Scientist: What surface does this nanobody cover? The target is 2-C-methyl-D-erythritol 2,4-cyclodiphosphate synthase from Sodalis glossinidius.

Target: MRIGHGFDVHKFGGEGPLIIGGVRIPYPQGLLAHSDGDVALHTATDALLGAAALGDIGKLFPDTDSAFKGADSRALLREAWRRIAAKGYRLGNLDITLIAQVPKMALHIPQMRVNIAEDLGCHMDDVNVKATTTEQLGFTGRGEGIACEAVALLVRTS

Starting nanobody: QVQLQESGGGLVQPGGSLRLSCAASGFTLGDNQMSWVRQAPGEGREWVSSIGRRRGFTYYADSVKGRFTIARDNVKNTLYLLMDSLKSDDTAVYYCARYDSKSVEGYGSWGQGTQVTVSS

Predicted structure:
């Protein structure tokens, strides 16, 4: 079995849309990024790549590679997974923690889990997403951005 | 033009069964993630079930798991929700929706809804 961890932070900015876990969430701003700013999918991708020892999302999908220019974060997740599965791994489980004071995300979590399970070709029970605040402390508590952590377990296919 | 039309709702006693249908036109149902979403009086919308594109993996809210079955017929371009062991808490308007990640809260196209009432 192999474990991977992802951590990512994005600052609020621009007019949006705010996209988290493949879900467009009502909010006046989006997250600043080169892609669609989906911090949950970026963090999950990094956890999966880390478990496979394939580096991180920036190594696999550099901004300079025209094959991936303009791809949304779900497409990047699916491509990372294709490469991981091709190395003889299957998903054990994936656990994602969204750290944000705003917006409230609980109503969107089931759809995020569906989106990720679709992209990984797994059961929804293998994917968890949870959200927490920082009790109004720090940059997340001040509403300046969203942080995300993810842990992935890979198992070798027989 | 994309259209979704739900049918099959009605009044049923607790423990009863219903089959909801959603006829889709203007797009291929099997190329899209499709969902059932419900709204009880005075409540927000609640996700019930989804079926994925291509391989058609199915997903269920905990409140309906084991009782409801989502299915599609790609020949008829129709989505179904088979509801068994209905409870009073299942009383709601049921909407068929096409998932679109660029739409607010993920649902770009909706039907008009069909009323399901579970009452003794």
């Amino acid at each position: 079995m192999r474990i991977g961890h992802g951590f990512d932070v994005h600052k609020f900015g621009g007019e949006g849309p705010l996209i988290i876990g493949g879900v467009r969430i009502p909010y006046p701003q989006g997250l600043l990024a080169h892609s669609d700013g989906d911090v949950a999918l970026h963090t999950a991708t990094d956890a999966l790549l880390g478990a496979a020892a394939l580096g991180d999302i920036g190594k696999l999908f550099p901004d300079t590679d025209s094959a991936f220019k303009g791809a949304d974060s779900r497409a990047l997740l699916r491509e990372a997974w294709r490469r991981i599965a091709a190395k003889g791994y299957r998903l054990g489980n994936l656990d994602i923690t969204l750290i944000a004071q705003v917006p409230k995300m609980a109503l969107h979590i089931p759809q995020m889990r569906v989106n990720i399970a679709e992209d990984l070709g797994c059961h929804m029970d293998d994917v968890n997403v949870k959200a927490t605040t920082t009790e109004q402390l720090g940059f997340t508590g001040r509403g300046e951005g969203i942080a995300c952590e993810a842990v992935a377990l890979l198992v070798r296919t027989s | 033009q994309v259209q979704l039309q739900e049918s099959g709702g009605g009044l049923v006693q607790p423990g009863g069964s219903l089959r909801l249908s959603c006829a889709a036109s203007g797009f291929t149902l099997g190329d899209n993630q499709m969902s059932w979403v419900r709204q009880a009086p005075g409540e927000g919308r609640e996700w019930v079930s989804s079926i994925g594109r291509r391989r058609g993996f199915t997903y269920y809210a905990d409140s309906v798991k084991g009782r409801f079955t989502i299915a599609r017929d790609n020949v008829k371009n129709t989505l179904y929700l088979l509801m068994d062991s209905l409870k009073s808490d299942d009383t709601a308007v049921y909407y068929c929706a096409r998932y679109d990640s660029k739409s607010v809260e993920g649902y770009g196209s909706w039907g008009q809804g069909t009323q399901v009432t579970v009452s003794s």

Colleague: It covers a helical face around target Q111, V114 and E118, and a loop from target I19 to P26. Numbering runs sequentially along each chain, without an antibody scheme. All structures and binding effects here are computed predictions, not laboratory measurements. Each trial changes the parent, the best design so far.

Scientist: What is your verdict on G52A in CDR2?

Colleague: Unfavourable; predicted binding goes down. The glycine grazes target E118, and with alanine no reliable pose emerges. A methyl group may crowd this spot in this parent.

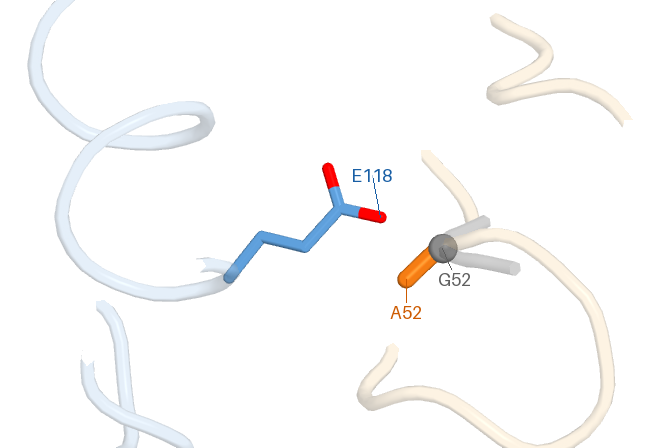
G52A beside target E118, with the old side chain gray, the new one orange and target residues blue. Each close-up shows one of several predicted models, with close polar atoms joined by dashes; some don't hold up in repeat predictions, and the text doesn't count them.

Scientist: Tell me if Q33N in CDR1 compromises binding.

Colleague: It is predicted to. The glutamine lightly touches target R74, Q111, V114, N115 and E118. Asparagine keeps the amide but may lack the reach, and the pose becomes uncertain.

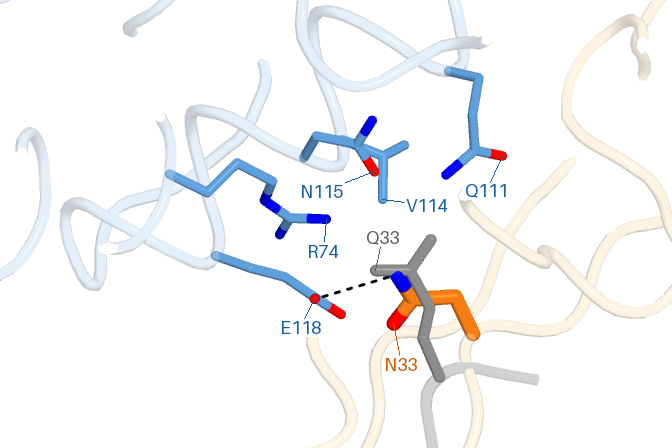
Q33N with target R74, Q111, V114, N115 and E118.

Scientist: Would I regret ordering Y59V with G106E?

Colleague: Probably; modelled binding gets worse. In CDR2, Y59 rests against target V114, A117, E118 and M124 and hydrogen-bonds to E118, while G106 in CDR3 grazes target R24. The variant has no dependable pose, and either change could be responsible.

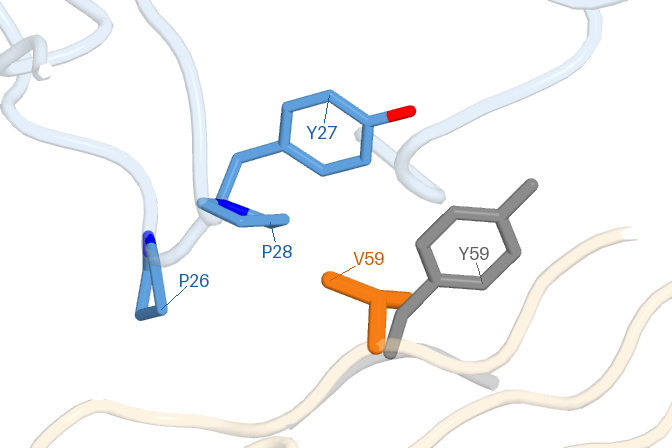
Y59V, with the old binder overlaid on the new pose, and target P26, Y27 and P28.

Scientist: Would you anticipate weaker binding from G52K with F57V?

Colleague: Yes, weaker binding is expected, with no settled pose. In CDR2, lysine adds bulk beside target E118, and valine removes the ring lying against target G121. Their effects can't be separated.

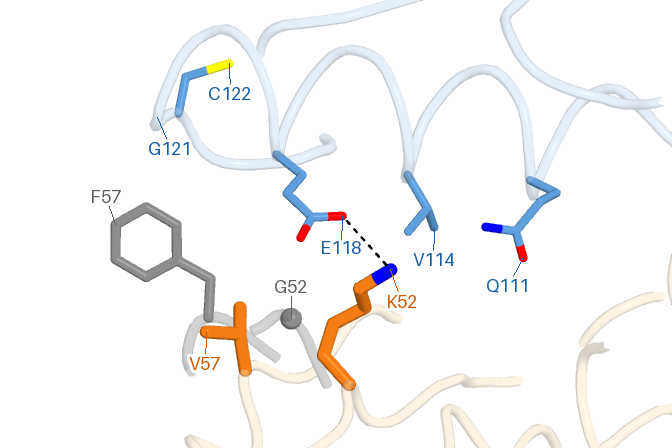
G52K and F57V with target Q111, V114, E118, G121 and C122.

Scientist: After R55K in CDR2, does binding go down?

Colleague: No, it is predicted to stay level, and the parent stays. Arginine only brushes target G121 and lysine makes no lasting contact, which may explain the tolerance.

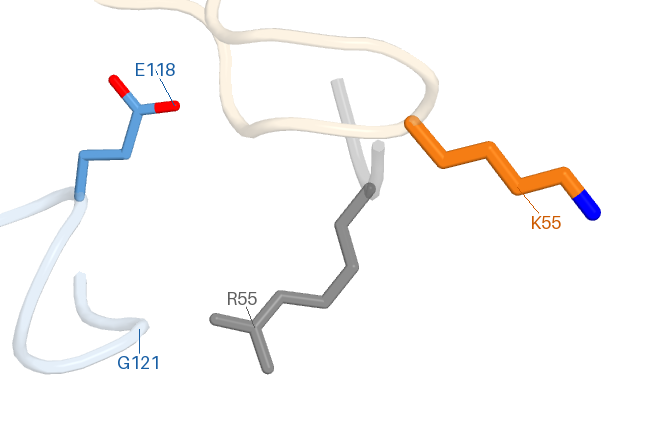
R55K with target E118 and G121.

Scientist: Does V104E in CDR3 lose affinity?

Colleague: Yes, predicted affinity is lost. Valine sits against target P26, a nonpolar contact that a charged group probably suits poorly. The variant can't be placed reliably.

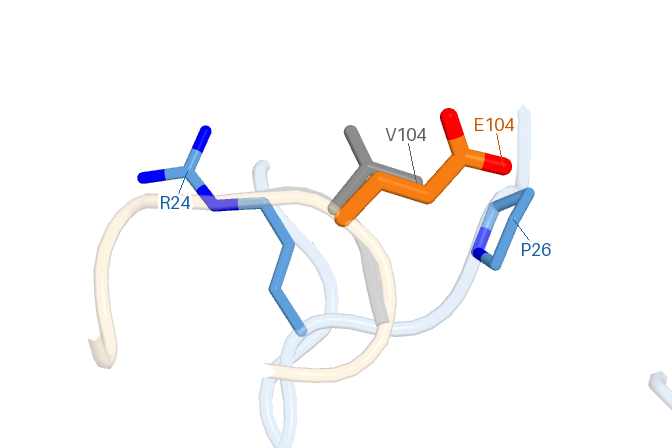
V104E with target R24 and P26.

Scientist: What verdict would you give S101Y with S103A, both in CDR3?

Colleague: Very favourable; predicted binding rises sharply, and this becomes the parent. S101 only skims target G22 and R24, whereas tyrosine packs against target I19, plausibly burying hydrophobic surface. Position 103 grazes target R24 before and after. Binder Q33 also gains hydrogen bonds to target R74 and N115, while binder Y99 loses its bond to N115. The credit belongs to the pair.

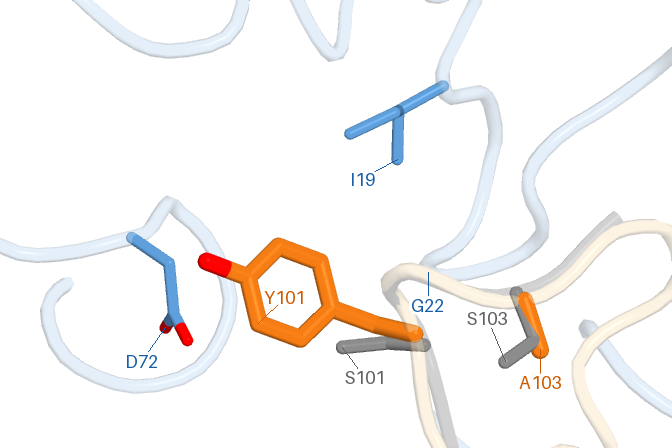
S101Y and S103A with target I19, G22 and D72.

Scientist: Tell me if G30R with G52A compromises binding.

Colleague: Slightly, in the prediction, so neither is kept. Position 30 in CDR1 has no stable contact either way. A52 packs against target E118, but binder Y59 loses its hydrogen bond there, perhaps offsetting the gain.

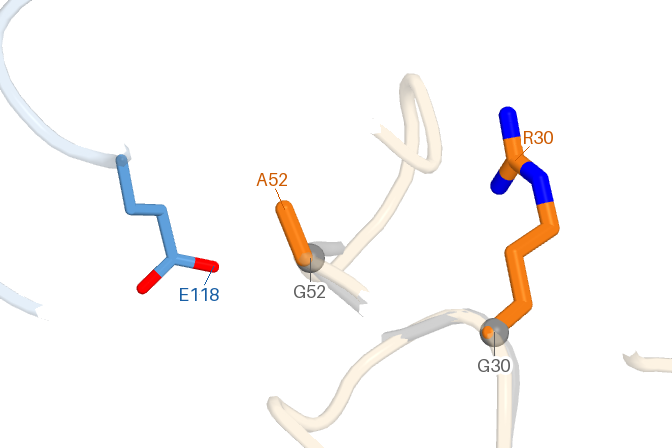
G52A and G30R with target E118.

Scientist: Is Q33L with F57Y something I'd regret ordering?

Colleague: Probably; computed binding gets worse. Leucine trades hydrogen bonds to target R74 and N115 for packing against V114 and E118, while either ring at 57 lies against target G121. Binder Y101 also loses target I19. The lost polar contacts may matter, though neither change is tested alone.

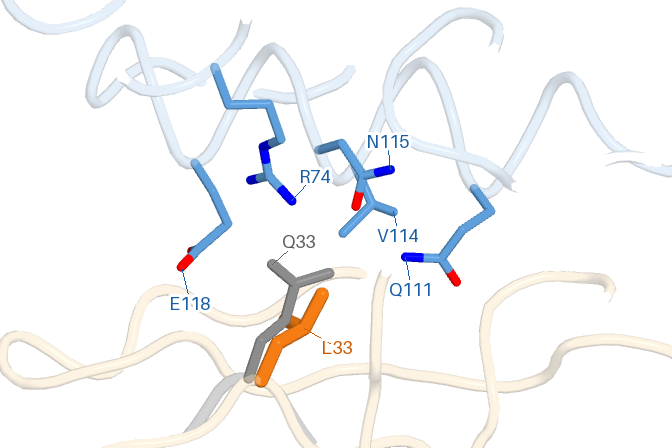
Q33L with target R74, Q111, V114, N115 and E118.

Scientist: Would you expect R53V with F57K to bind less well than the parent?

Colleague: No, comparable binding is expected, and the parent stays. Valine keeps the backbone hydrogen bond to target E118 and removes a positive charge near target R78, but binder R54 then approaches that arginine. K57 still packs against target G121 and hydrogen-bonds to its backbone, so a ring seems optional.

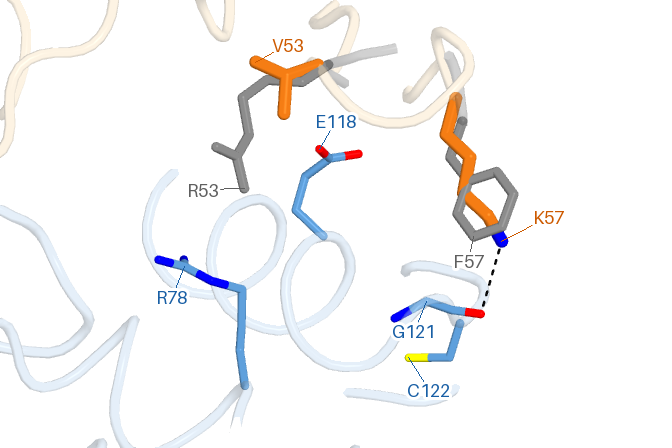
F57K and R53V with target R78, E118, G121 and C122.

Scientist: After G30R with E105G, does binding go down?

Colleague: No, predicted binding goes up, making this the parent. R30 has no lasting contact. In CDR3, glycine gives up packing against target H108 but keeps the backbone-to-backbone hydrogen bond with target R24. The main chain may be what counts there.

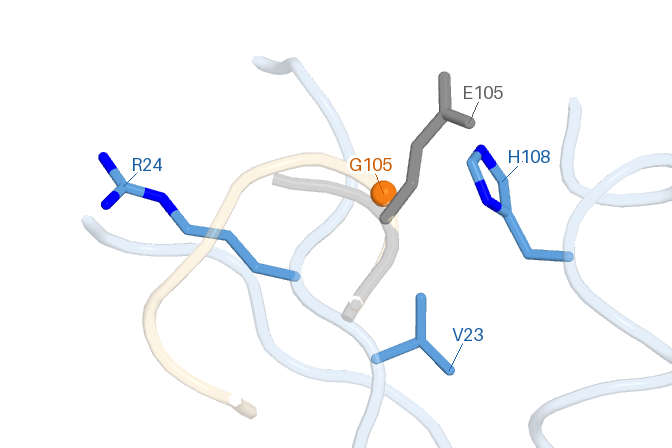
E105G with target V23, R24 and H108.

Scientist: Does A103E with G106L lose affinity?

Colleague: Yes, a large loss is predicted, with no trustworthy pose. A103 grazes target R24, and G106 grazes target V23 and R24. Larger side chains may keep CDR3 from lying along this loop.

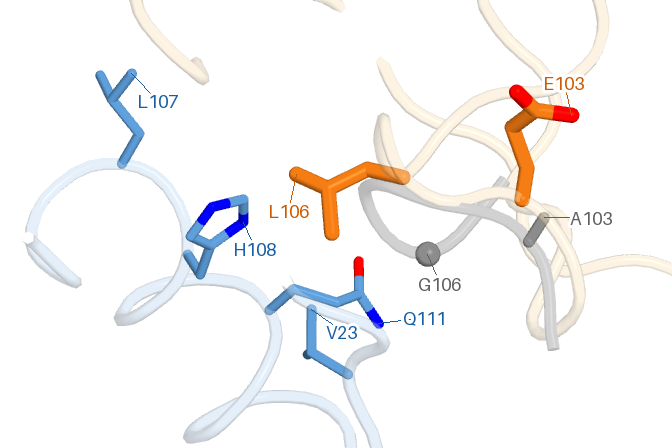
G106L and A103E with target V23, L107, H108 and Q111.

Scientist: Your verdict on V104W?

Colleague: Probably unfavourable, though the predicted drop is uncertain. Tryptophan keeps valine's contacts with target R24 and P26 and adds I25. However, hydrogen bonds from binder Q33 to target Q111 and binder Y99 to target R74 disappear, so the bulk may shift the fit.

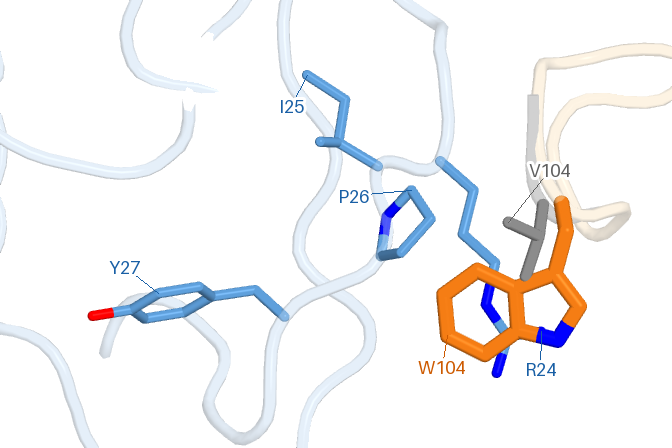
V104W with target R24, I25, P26 and Y27.

Scientist: Tell me if Y99E with Y101E compromises binding.

Colleague: Severely, by prediction, leaving no reliable pose. In CDR3, Y99 hydrogen-bonds to target R74 and the G22 backbone and rests against N115, while Y101 covers target I19. Glutamates probably can't replace those broad rings, and burying charge is costly.

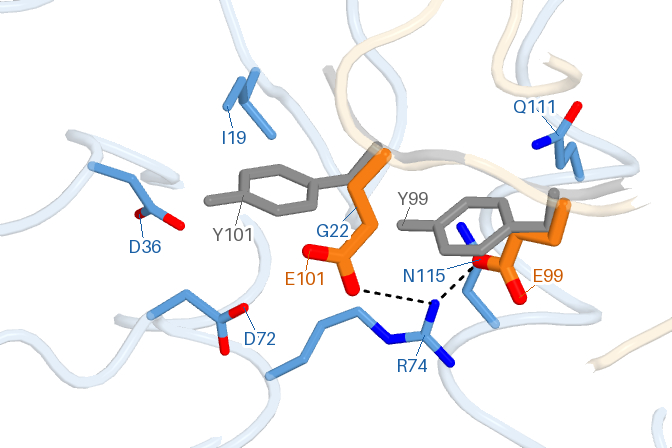
Y101E and Y99E with target residues including I19, G22, R74 and N115.

Scientist: Would I regret ordering G52N?

Colleague: Probably; modelled binding is far worse. Asparagine presses against target E118, which glycine only grazes, and binder Y59 loses its packing and hydrogen bond there. Binder Q33 and R53 gain interactions with that glutamate, so the contacts don't explain so large a drop.

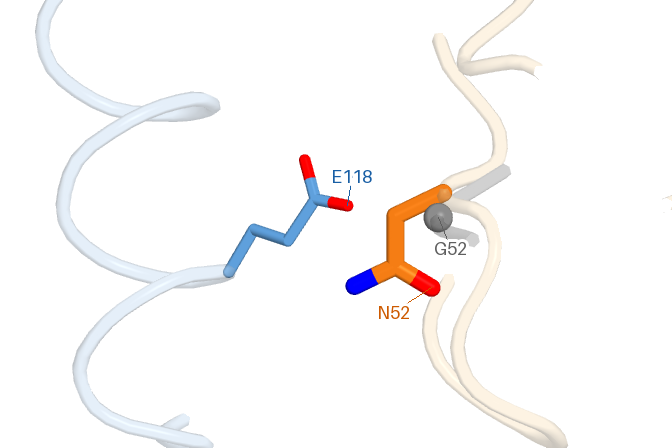
G52N with target E118.

Scientist: Would you anticipate weaker binding from Y59M?

Colleague: Yes, much weaker binding is expected. Methionine keeps target V114 and M124 but loses A117 and E118, including the hydrogen bond. A flexible hydrophobic chain seems a poor substitute for tyrosine's ring and hydroxyl.

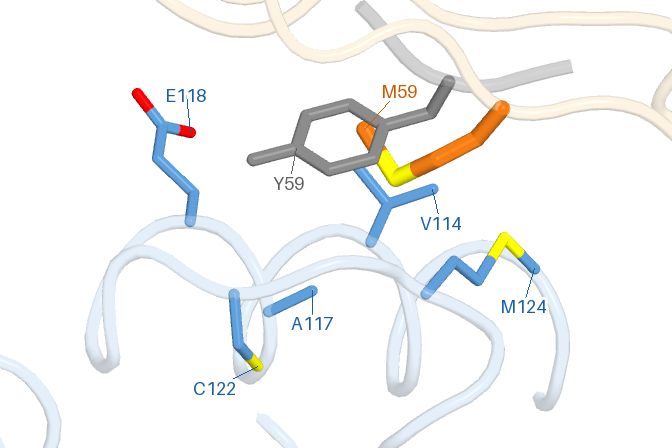
Y59M with target V114, A117, E118, C122 and M124.

Scientist: With G52A on this parent, does binding go down?

Colleague: No, predicted binding goes up, and the change is kept. Alanine turns a light touch on target E118 into packing. Binder Q33 gains packing against target V114 and E118 and a hydrogen bond to the latter, although binder Y59 loses contacts with E118 and binder Y99 its bond to target R74.

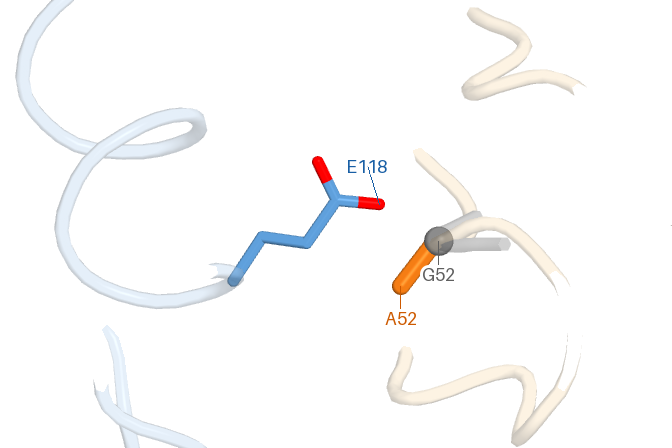
G52A with target E118.

Scientist: Which design is best overall?

Colleague: The one carrying G30R, G52A, S101Y, S103A and E105G. It has a confidently modelled interface and is predicted to bind far better than the start.

Its sequence: QVQLQESGGGLVQPGGSLRLSCAASGFTLRDNQMSWVRQAPGEGREWVSSIARRRGFTYYADSVKGRFTIARDNVKNTLYLLMDSLKSDDTAVYYCARYDYKAVGGYGSWGQGTQVTVSS

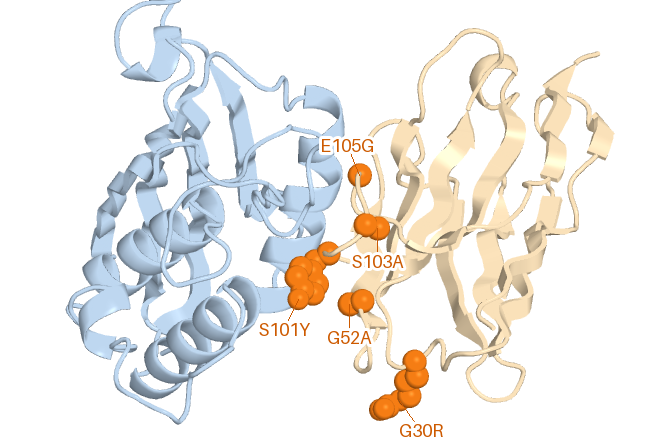
The final complex, with the target pale blue, the binder pale orange and side chains that differ from the start as orange spheres.

Scientist: What does this target want from a binder?

Colleague: On the helical face, the predictions favor aromatic binder residues, W47 and Y59, over target V114 and M124, and a long polar Q33 reaching target Q111, N115 and E118. Binder K65 adds a salt bridge to target D125, though it and W47 are never varied. Along the loop, they favor tyrosines at binder 99 and 101, a compact hydrophobic V104, and small residues at 103, 105 and 106, with backbone hydrogen bonds to target R24.

Binder position 52 should stay small, and its preference depends on context. Alanine helps only in the parent with G105, the sole difference between the final design and the earlier G30R, G52A variant. The contacts don't explain that dependence.

The predictions argue against shortening binder Q33, replacing Y59, going beyond alanine at 52, or introducing glutamate where CDR3 meets the target's loop.